A nanobody against a YugN-like family protein

The surface that this nanobody covered on its target, a YugN-like family protein, ran from a charged helix across neighbouring strands and a loop to the aromatic residues at the end of the chain. Nothing was tested at the bench, so all structures and effects on binding are a model's predictions.

Target sequence: MRFEATEFESLKVDLNRLDDIMESHGLVRAGQWDYERVTYDRKFEIREGIFYLRIQGLAVEGDVGKHDAVIQLMTPLLGKHYYPHGVEYGEGEEFPKHLVTSCEKLLADVKKDATNFAW

Starting nanobody: QVQLQESGGGLVQAGGSLRLSCAASAALSDFLSIGWYRQAPGKERAAAAAAYSDGRTRAADSVKGRFTISRDNAKNTVYLQMNSLKPEDTAVYYCAALSSSRSRQNYWGQGTQVTVSS

Numbering is sequential along each chain and follows no antibody scheme. At the start, the nanobody's framework residues Y37 and W108 lay against the target's F117, while A47, A60 and the CDR2 residue A50 surrounded the target's W119. CDR2 also faced the target's acidic D14, E61 and D68, and CDR3 covered the helix bearing N16, R17 and D20. Each trial made one or more replacements in the template, meaning the best design up to that point.

Trial 1 combined D54E and R58Y in CDR2 and was predicted to be severely damaging. No reliable binding pose emerged. R58 had formed salt bridges with the target's D14 and E61 while resting on V70 and W119. Tyrosine cannot supply that positive charge, and glutamate at 54 retained a negative charge that had sat near the target's D68. The lost salt bridges seemed the likelier cause, although the replacements were not separated.

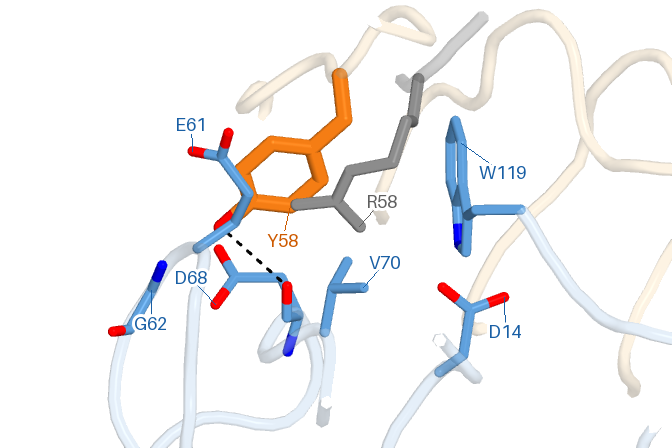
R58Y beside the target's D14, E61, V70 and W119, with the old side chain in gray, the new one in orange and target residues in blue. Throughout, dashed lines are the polar contacts of just the one model drawn; only those that persist from model to model count as bonds in the text.

In trial 2, S33Y in CDR1 with A97G and N106S in CDR3 was also predicted to be very damaging, and the model could not place the nanobody with confidence. S33 and A97 had only grazed the target's R17, whereas N106 had hydrogen-bonded to it. Serine may have been too short to keep that bond, but a bulky tyrosine or a more flexible loop could also have contributed.

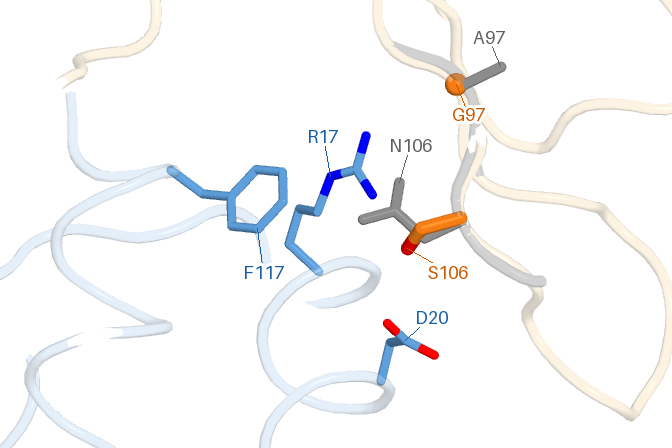
N106S and A97G with the target's R17, D20 and F117.

Trial 3 paired A96W with R104N in CDR3, a combination predicted to be highly damaging. The pose became uncertain. A96 had sat just within reach of the target's R17, possibly with no room for tryptophan. R104 had lain against the target's D20, where asparagine would offer less reach and no complementary charge.

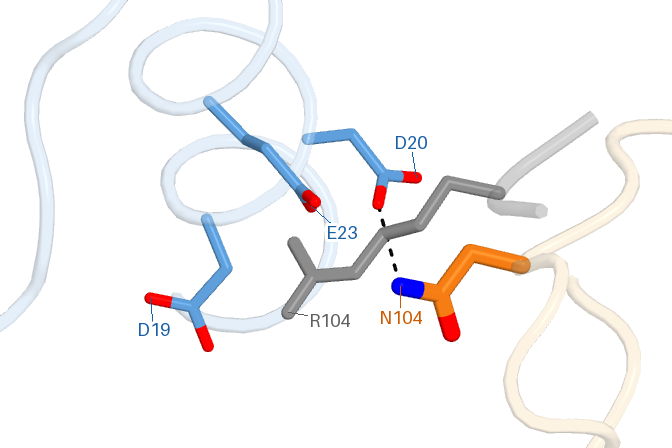
R104N near the target's D19, D20 and E23.

L32V in CDR1 and N106Y, in trial 4, were predicted to be damaging. Position 32 stayed peripheral, brushing the target's N16 and now H67. Y106 leaned on the target's R17 without the hydrogen bond that asparagine had made. Elsewhere, the nanobody's R56 left the target's K66 and gained bonds to E61 and the D68 backbone, while R58 came near the like-charged K12. The lost hydrogen bond and that repulsion may have outweighed the gains.

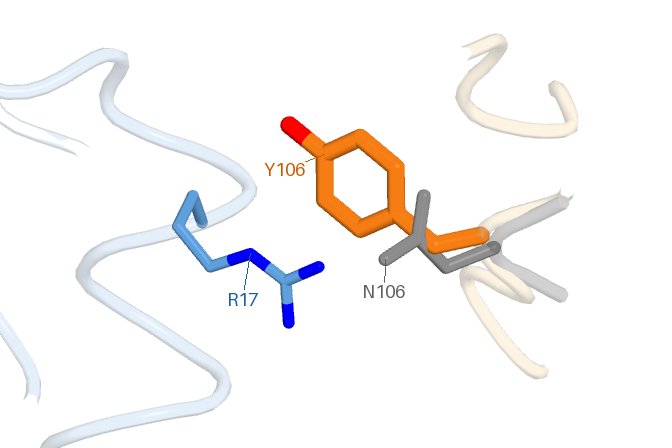
N106Y beside the target's R17.

For trial 5, A59M in CDR2 joined L98Q and N106D in CDR3, and the set was predicted to be severely damaging. It gave no dependable pose. A59 had scarcely reached the target's W119, but L98 had spread across N16, R17 and D20, a snug contact that polar glutamine might not reproduce. Aspartate at 106 could in principle pair with the target's R17, but it also brought negative charge toward D20.

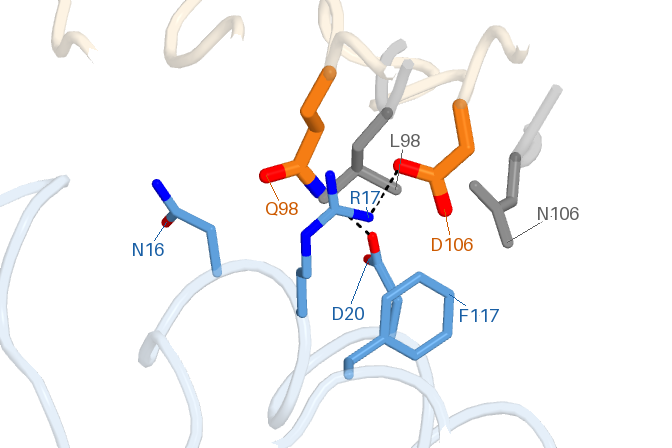
L98Q and N106D with the target's N16, R17, D20 and F117.

Trial 6 introduced S33R and Y52H, which were predicted to be strongly damaging. Again the nanobody had no convincing placement. Y52, in CDR2, had both rested on the target's D14 and hydrogen-bonded to it, and the shorter histidine may have fallen short of doing so. Arginine at 33 put a large positive group where serine had skimmed the target's R17, inviting repulsion.

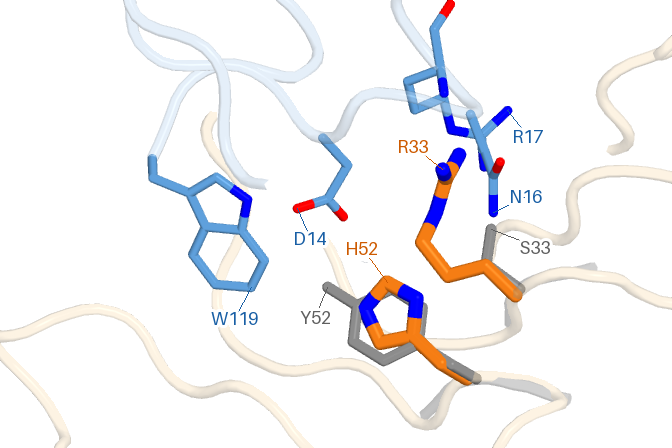
Y52H and S33R near the target's D14, N16 and R17.

The single replacement A59F, in trial 7, was predicted to be damaging. Like alanine, phenylalanine made only glancing contact with the target's W119, so the added ring bought no useful packing. The nanobody's Y37 gained a hydrogen bond to the target's R17. These contacts did not explain the decline.

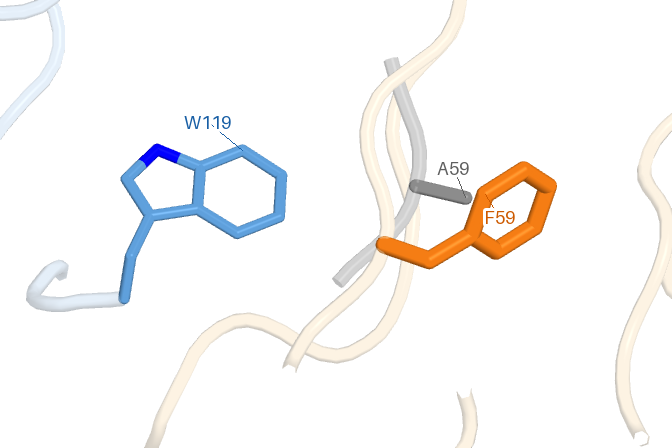
A59F beside the target's W119.

In trial 8, R56N and L98I were together predicted to be advantageous. R56 had made a salt bridge with the target's D68, but close to the positive K66. Asparagine held D68 through a hydrogen bond without that repulsion, while I98 covered the target's N16, R17 and D20 as leucine had. Relief of the charge conflict was a plausible explanation, though neither replacement was tried alone. Both entered the template.

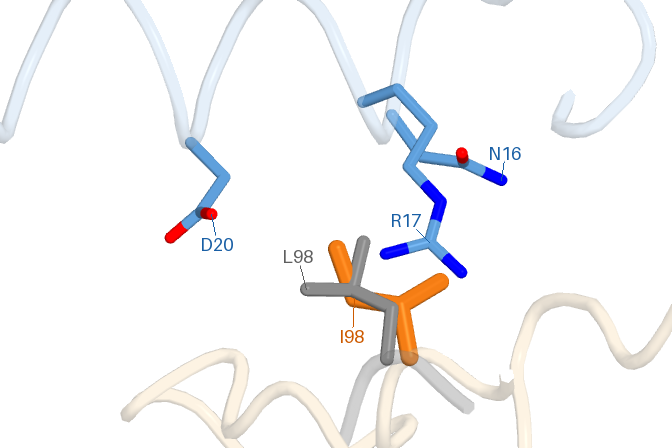
L98I against the target's N16, R17 and D20.

Trial 9 made the adjacent CDR2 replacements Y52W and S53K and was predicted to be very damaging. No trustworthy pose remained. In the template, Y52 had hydrogen-bonded to the target's D14 and lain against both D14 and D68, and S53 had hydrogen-bonded to H67. Tryptophan lacks the tyrosine hydroxyl and lysine is much longer than serine, so either could have upset these close polar contacts.

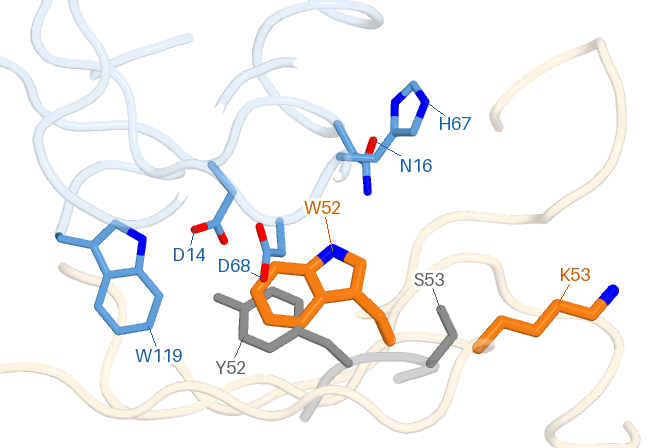
Y52W and S53K with the target's D14, H67 and D68.

S33Q alone made up trial 10 and was predicted to be advantageous. Serine had only brushed the target's N16 in this template. Glutamine reached far enough to hydrogen-bond with D14 and N16 and to rest against D14, which suggested that its neutral amide suited this polar spot. The nanobody's R45 also gained a hydrogen bond to the backbone of the target's N116, and R104 met D19. Q33 was carried forward.

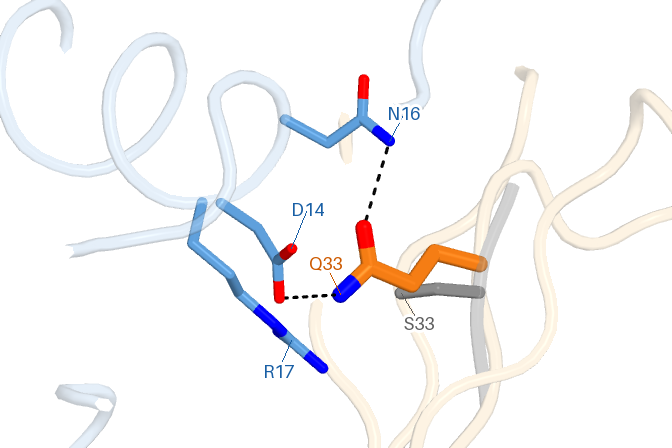
S33Q among the target's D14, N16 and R17.

Trial 11 brought together D30S, the reversal Q33S and N106F, and was predicted to be severely damaging. The model settled on no clear pose. D30, in CDR1, had made no lasting contact with the target. Q33 had bonded to the target's D14 and N16, however, and N106 in this template to R17 and D20. Phenylalanine has no polar group for such partners, so hydrogen bonds were probably sacrificed in CDR1 and CDR3 at once.

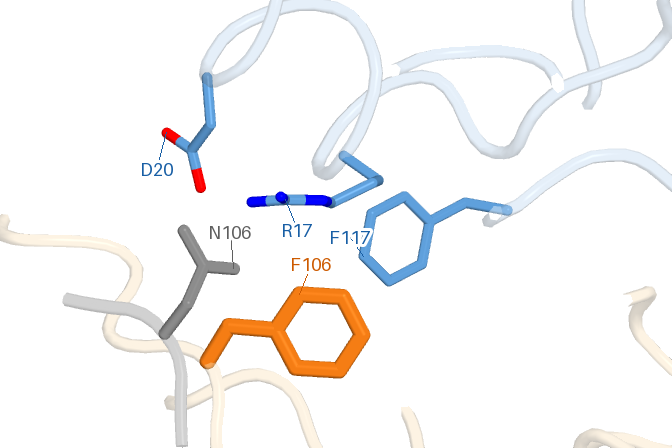
N106F with the target's R17, D20 and F117.

The three replacements of trial 12, A50V, S53D and I98L, were predicted to be advantageous. Valine kept position 50 against the target's W119 with a larger nonpolar group. S53 no longer had a steady contact in this template, whereas aspartate hydrogen-bonded to the target's H67 and lay against it, and neighbouring D54 met H67 too. Leucine at 98 added the target's R17 to the N16 and D20 that isoleucine had been touching. In exchange, the nanobody's L32 lost H67, and Y37 and R45 lost their hydrogen bonds to R17 and N116. The benefit could not be assigned to one replacement, and all three passed into the template.

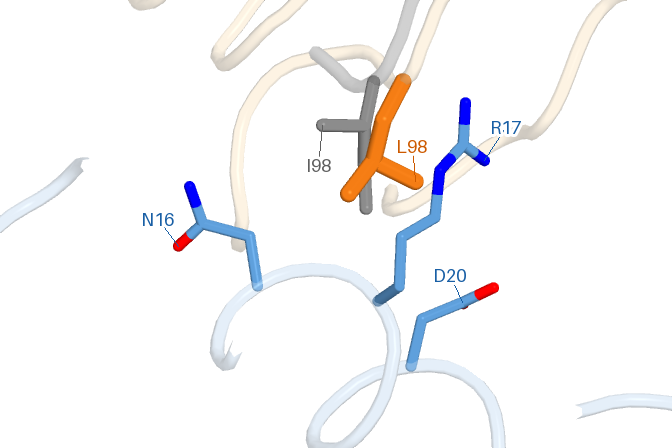
I98L against the target's N16, R17 and D20.

In trial 13, D54T was predicted to be tolerated, with essentially no change. Threonine kept the contact with the target's H67 and turned an unfavourable approach to D68 into packing and a hydrogen bond. The nanobody's R58 stopped packing against D68, which may have offset the gain. The template retained D54.

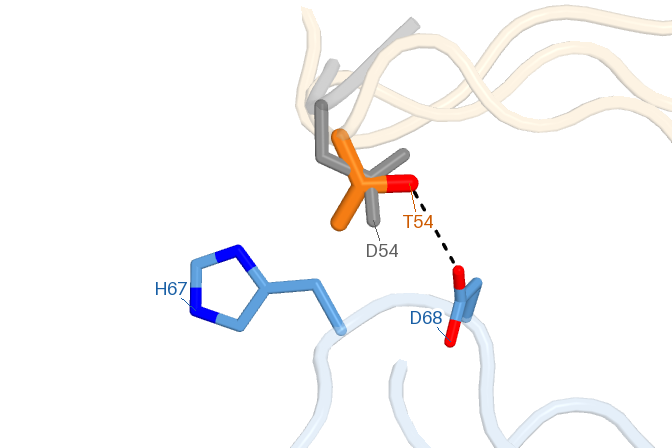
D54T beside the target's H67 and D68.

Trial 14 tested L32V by itself, and it too was predicted to be tolerated. Valine rested on the target's N16 as leucine had, so the shorter side chain apparently sufficed. This pointed toward N106Y as the costly part of trial 4, although the template had changed since then. L32 stayed.

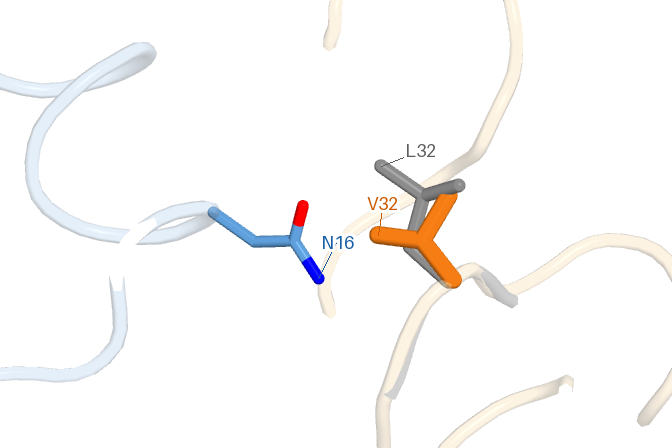
L32V against the target's N16.

V50I with R58Y, in trial 15, was predicted to be highly damaging and left the pose unresolved. By now R58 formed salt bridges with the target's E61 and D68, hydrogen-bonded to the D68 backbone and lay across V70 and W119. Tyrosine probably could not sustain that network, as trial 1 had also suggested. Isoleucine at 50 may additionally have crowded W119.

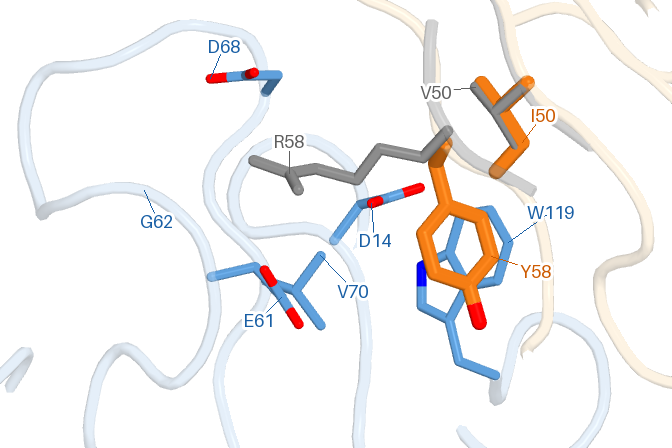
R58Y and V50I with the target's E61, D68, V70 and W119.

Trial 16 consisted of A96K, predicted to be severely damaging. The nanobody adopted a different pose, in which lysine lightly touched the target's N116 and A118, whereas alanine had been near R17. Together with the tryptophan of trial 3, this suggested that a large side chain did not fit here, and a positive charge near R17 may have added to the difficulty.

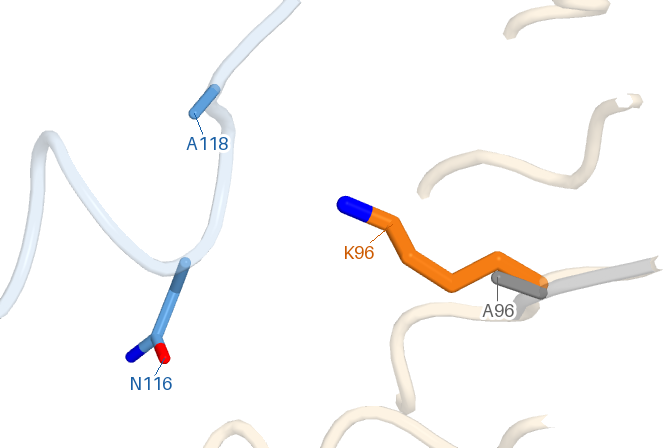
A96K near the target's N116 and A118.

Q33S, made alone in trial 17, was predicted to be tolerated. Serine gave up the hydrogen bonds to the target's D14 and N16 and merely grazed R17. The nanobody's D54 and R58 also lost packing against H67 and D68, respectively. The contacts did not explain why this cost so little. The benefit of glutamine seemed to depend on its surroundings, and Q33S looked less likely to have driven the decline in trial 11. The template kept Q33.

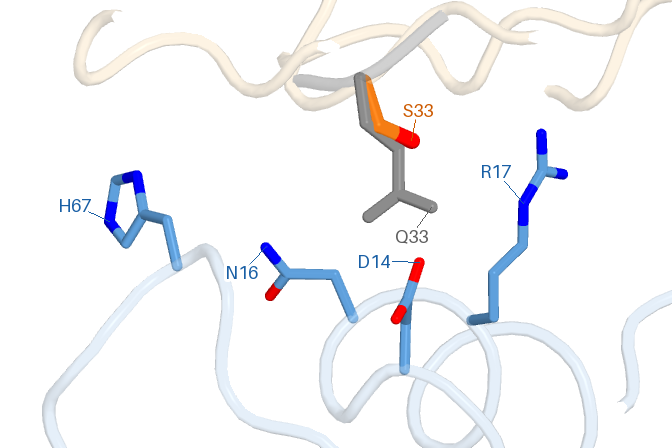
Q33S with the target's D14, N16 and R17.

In trial 18, Y52V was predicted to be strongly damaging. Valine touched the target's H67 and D68 but lost both the packing and the hydrogen bond with D14. Packing also weakened at the nanobody's L32, Q33 and D53, and a new salt bridge from R58 to the target's D14 did not compensate. Tyrosine therefore appeared to anchor this region through its ring and hydroxyl together, consistent with the histidine and tryptophan trials.

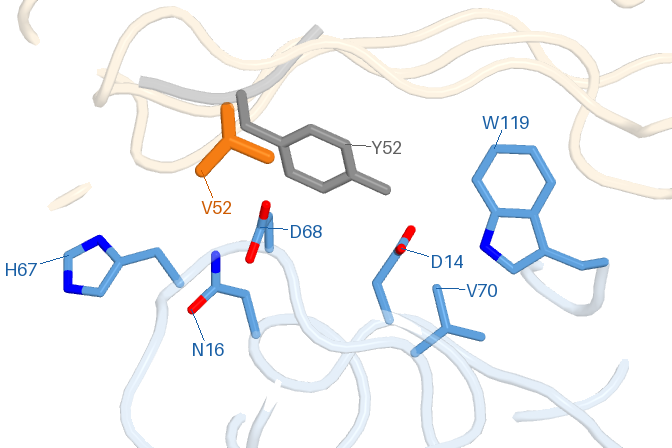
Y52V with the target's D14, H67 and D68.

Trial 19 combined R58S and L98I and was predicted to be very damaging. Serine hydrogen-bonded to the target's E61 and still touched W119, but the salt bridges and the contacts with D68 and V70 disappeared. I98 kept the target's N16 and R17 while losing D20. Since isoleucine had been accommodated in earlier templates, the loss of arginine was the more probable cause.

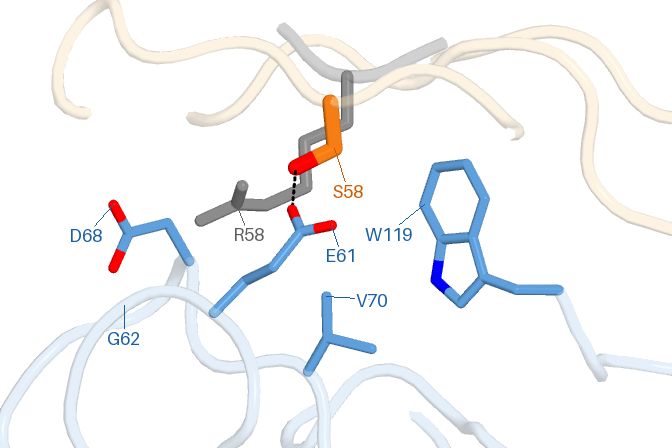
R58S near the target's E61, D68, V70 and W119.

The best design overall was that of trial 12, predicted to be greatly improved over the start. It carried S33Q, A50V, S53D and R56N, with leucine restored at 98.

Final nanobody: QVQLQESGGGLVQAGGSLRLSCAASAALSDFLQIGWYRQAPGKERAAAAVAYDDGNTRAADSVKGRFTISRDNAKNTVYLQMNSLKPEDTAVYYCAALSSSRSRQNYWGQGTQVTVSS

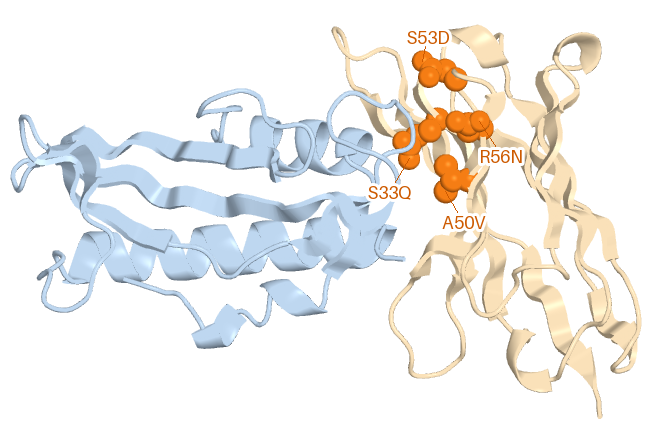
The final complex, with the target in pale blue, the nanobody in pale orange and side chains that differ from the start as orange spheres.

For this target, the predictions favored a tyrosine at nanobody position 52 to engage D14, and an arginine at 58 to reach the acidic E61 and D68 while lying over V70 and W119. Position 52 had the more direct evidence, because 58 was only ever replaced in combination. Against the target's helix, they favored leucine or isoleucine at 98 and asparagine at 106 to bond with R17. The nanobody's Y37 and W108 on the target's F117, and its A47 and A60 at W119, completed the interface but were never varied.

Around that core, the predictions favored modest side chains: a neutral amide at 56 between the target's D68 and K66, aspartate at 53 facing H67, and valine at 50 against W119, though each arrived with other replacements. Glutamine at 33 was predicted to help in one template and to be dispensable in another, while 32 accepted valine and 54 accepted threonine. They argued against bulk at 59 and 96, against positive charge close to the target's R17, and against giving up Y52, R58 or N106.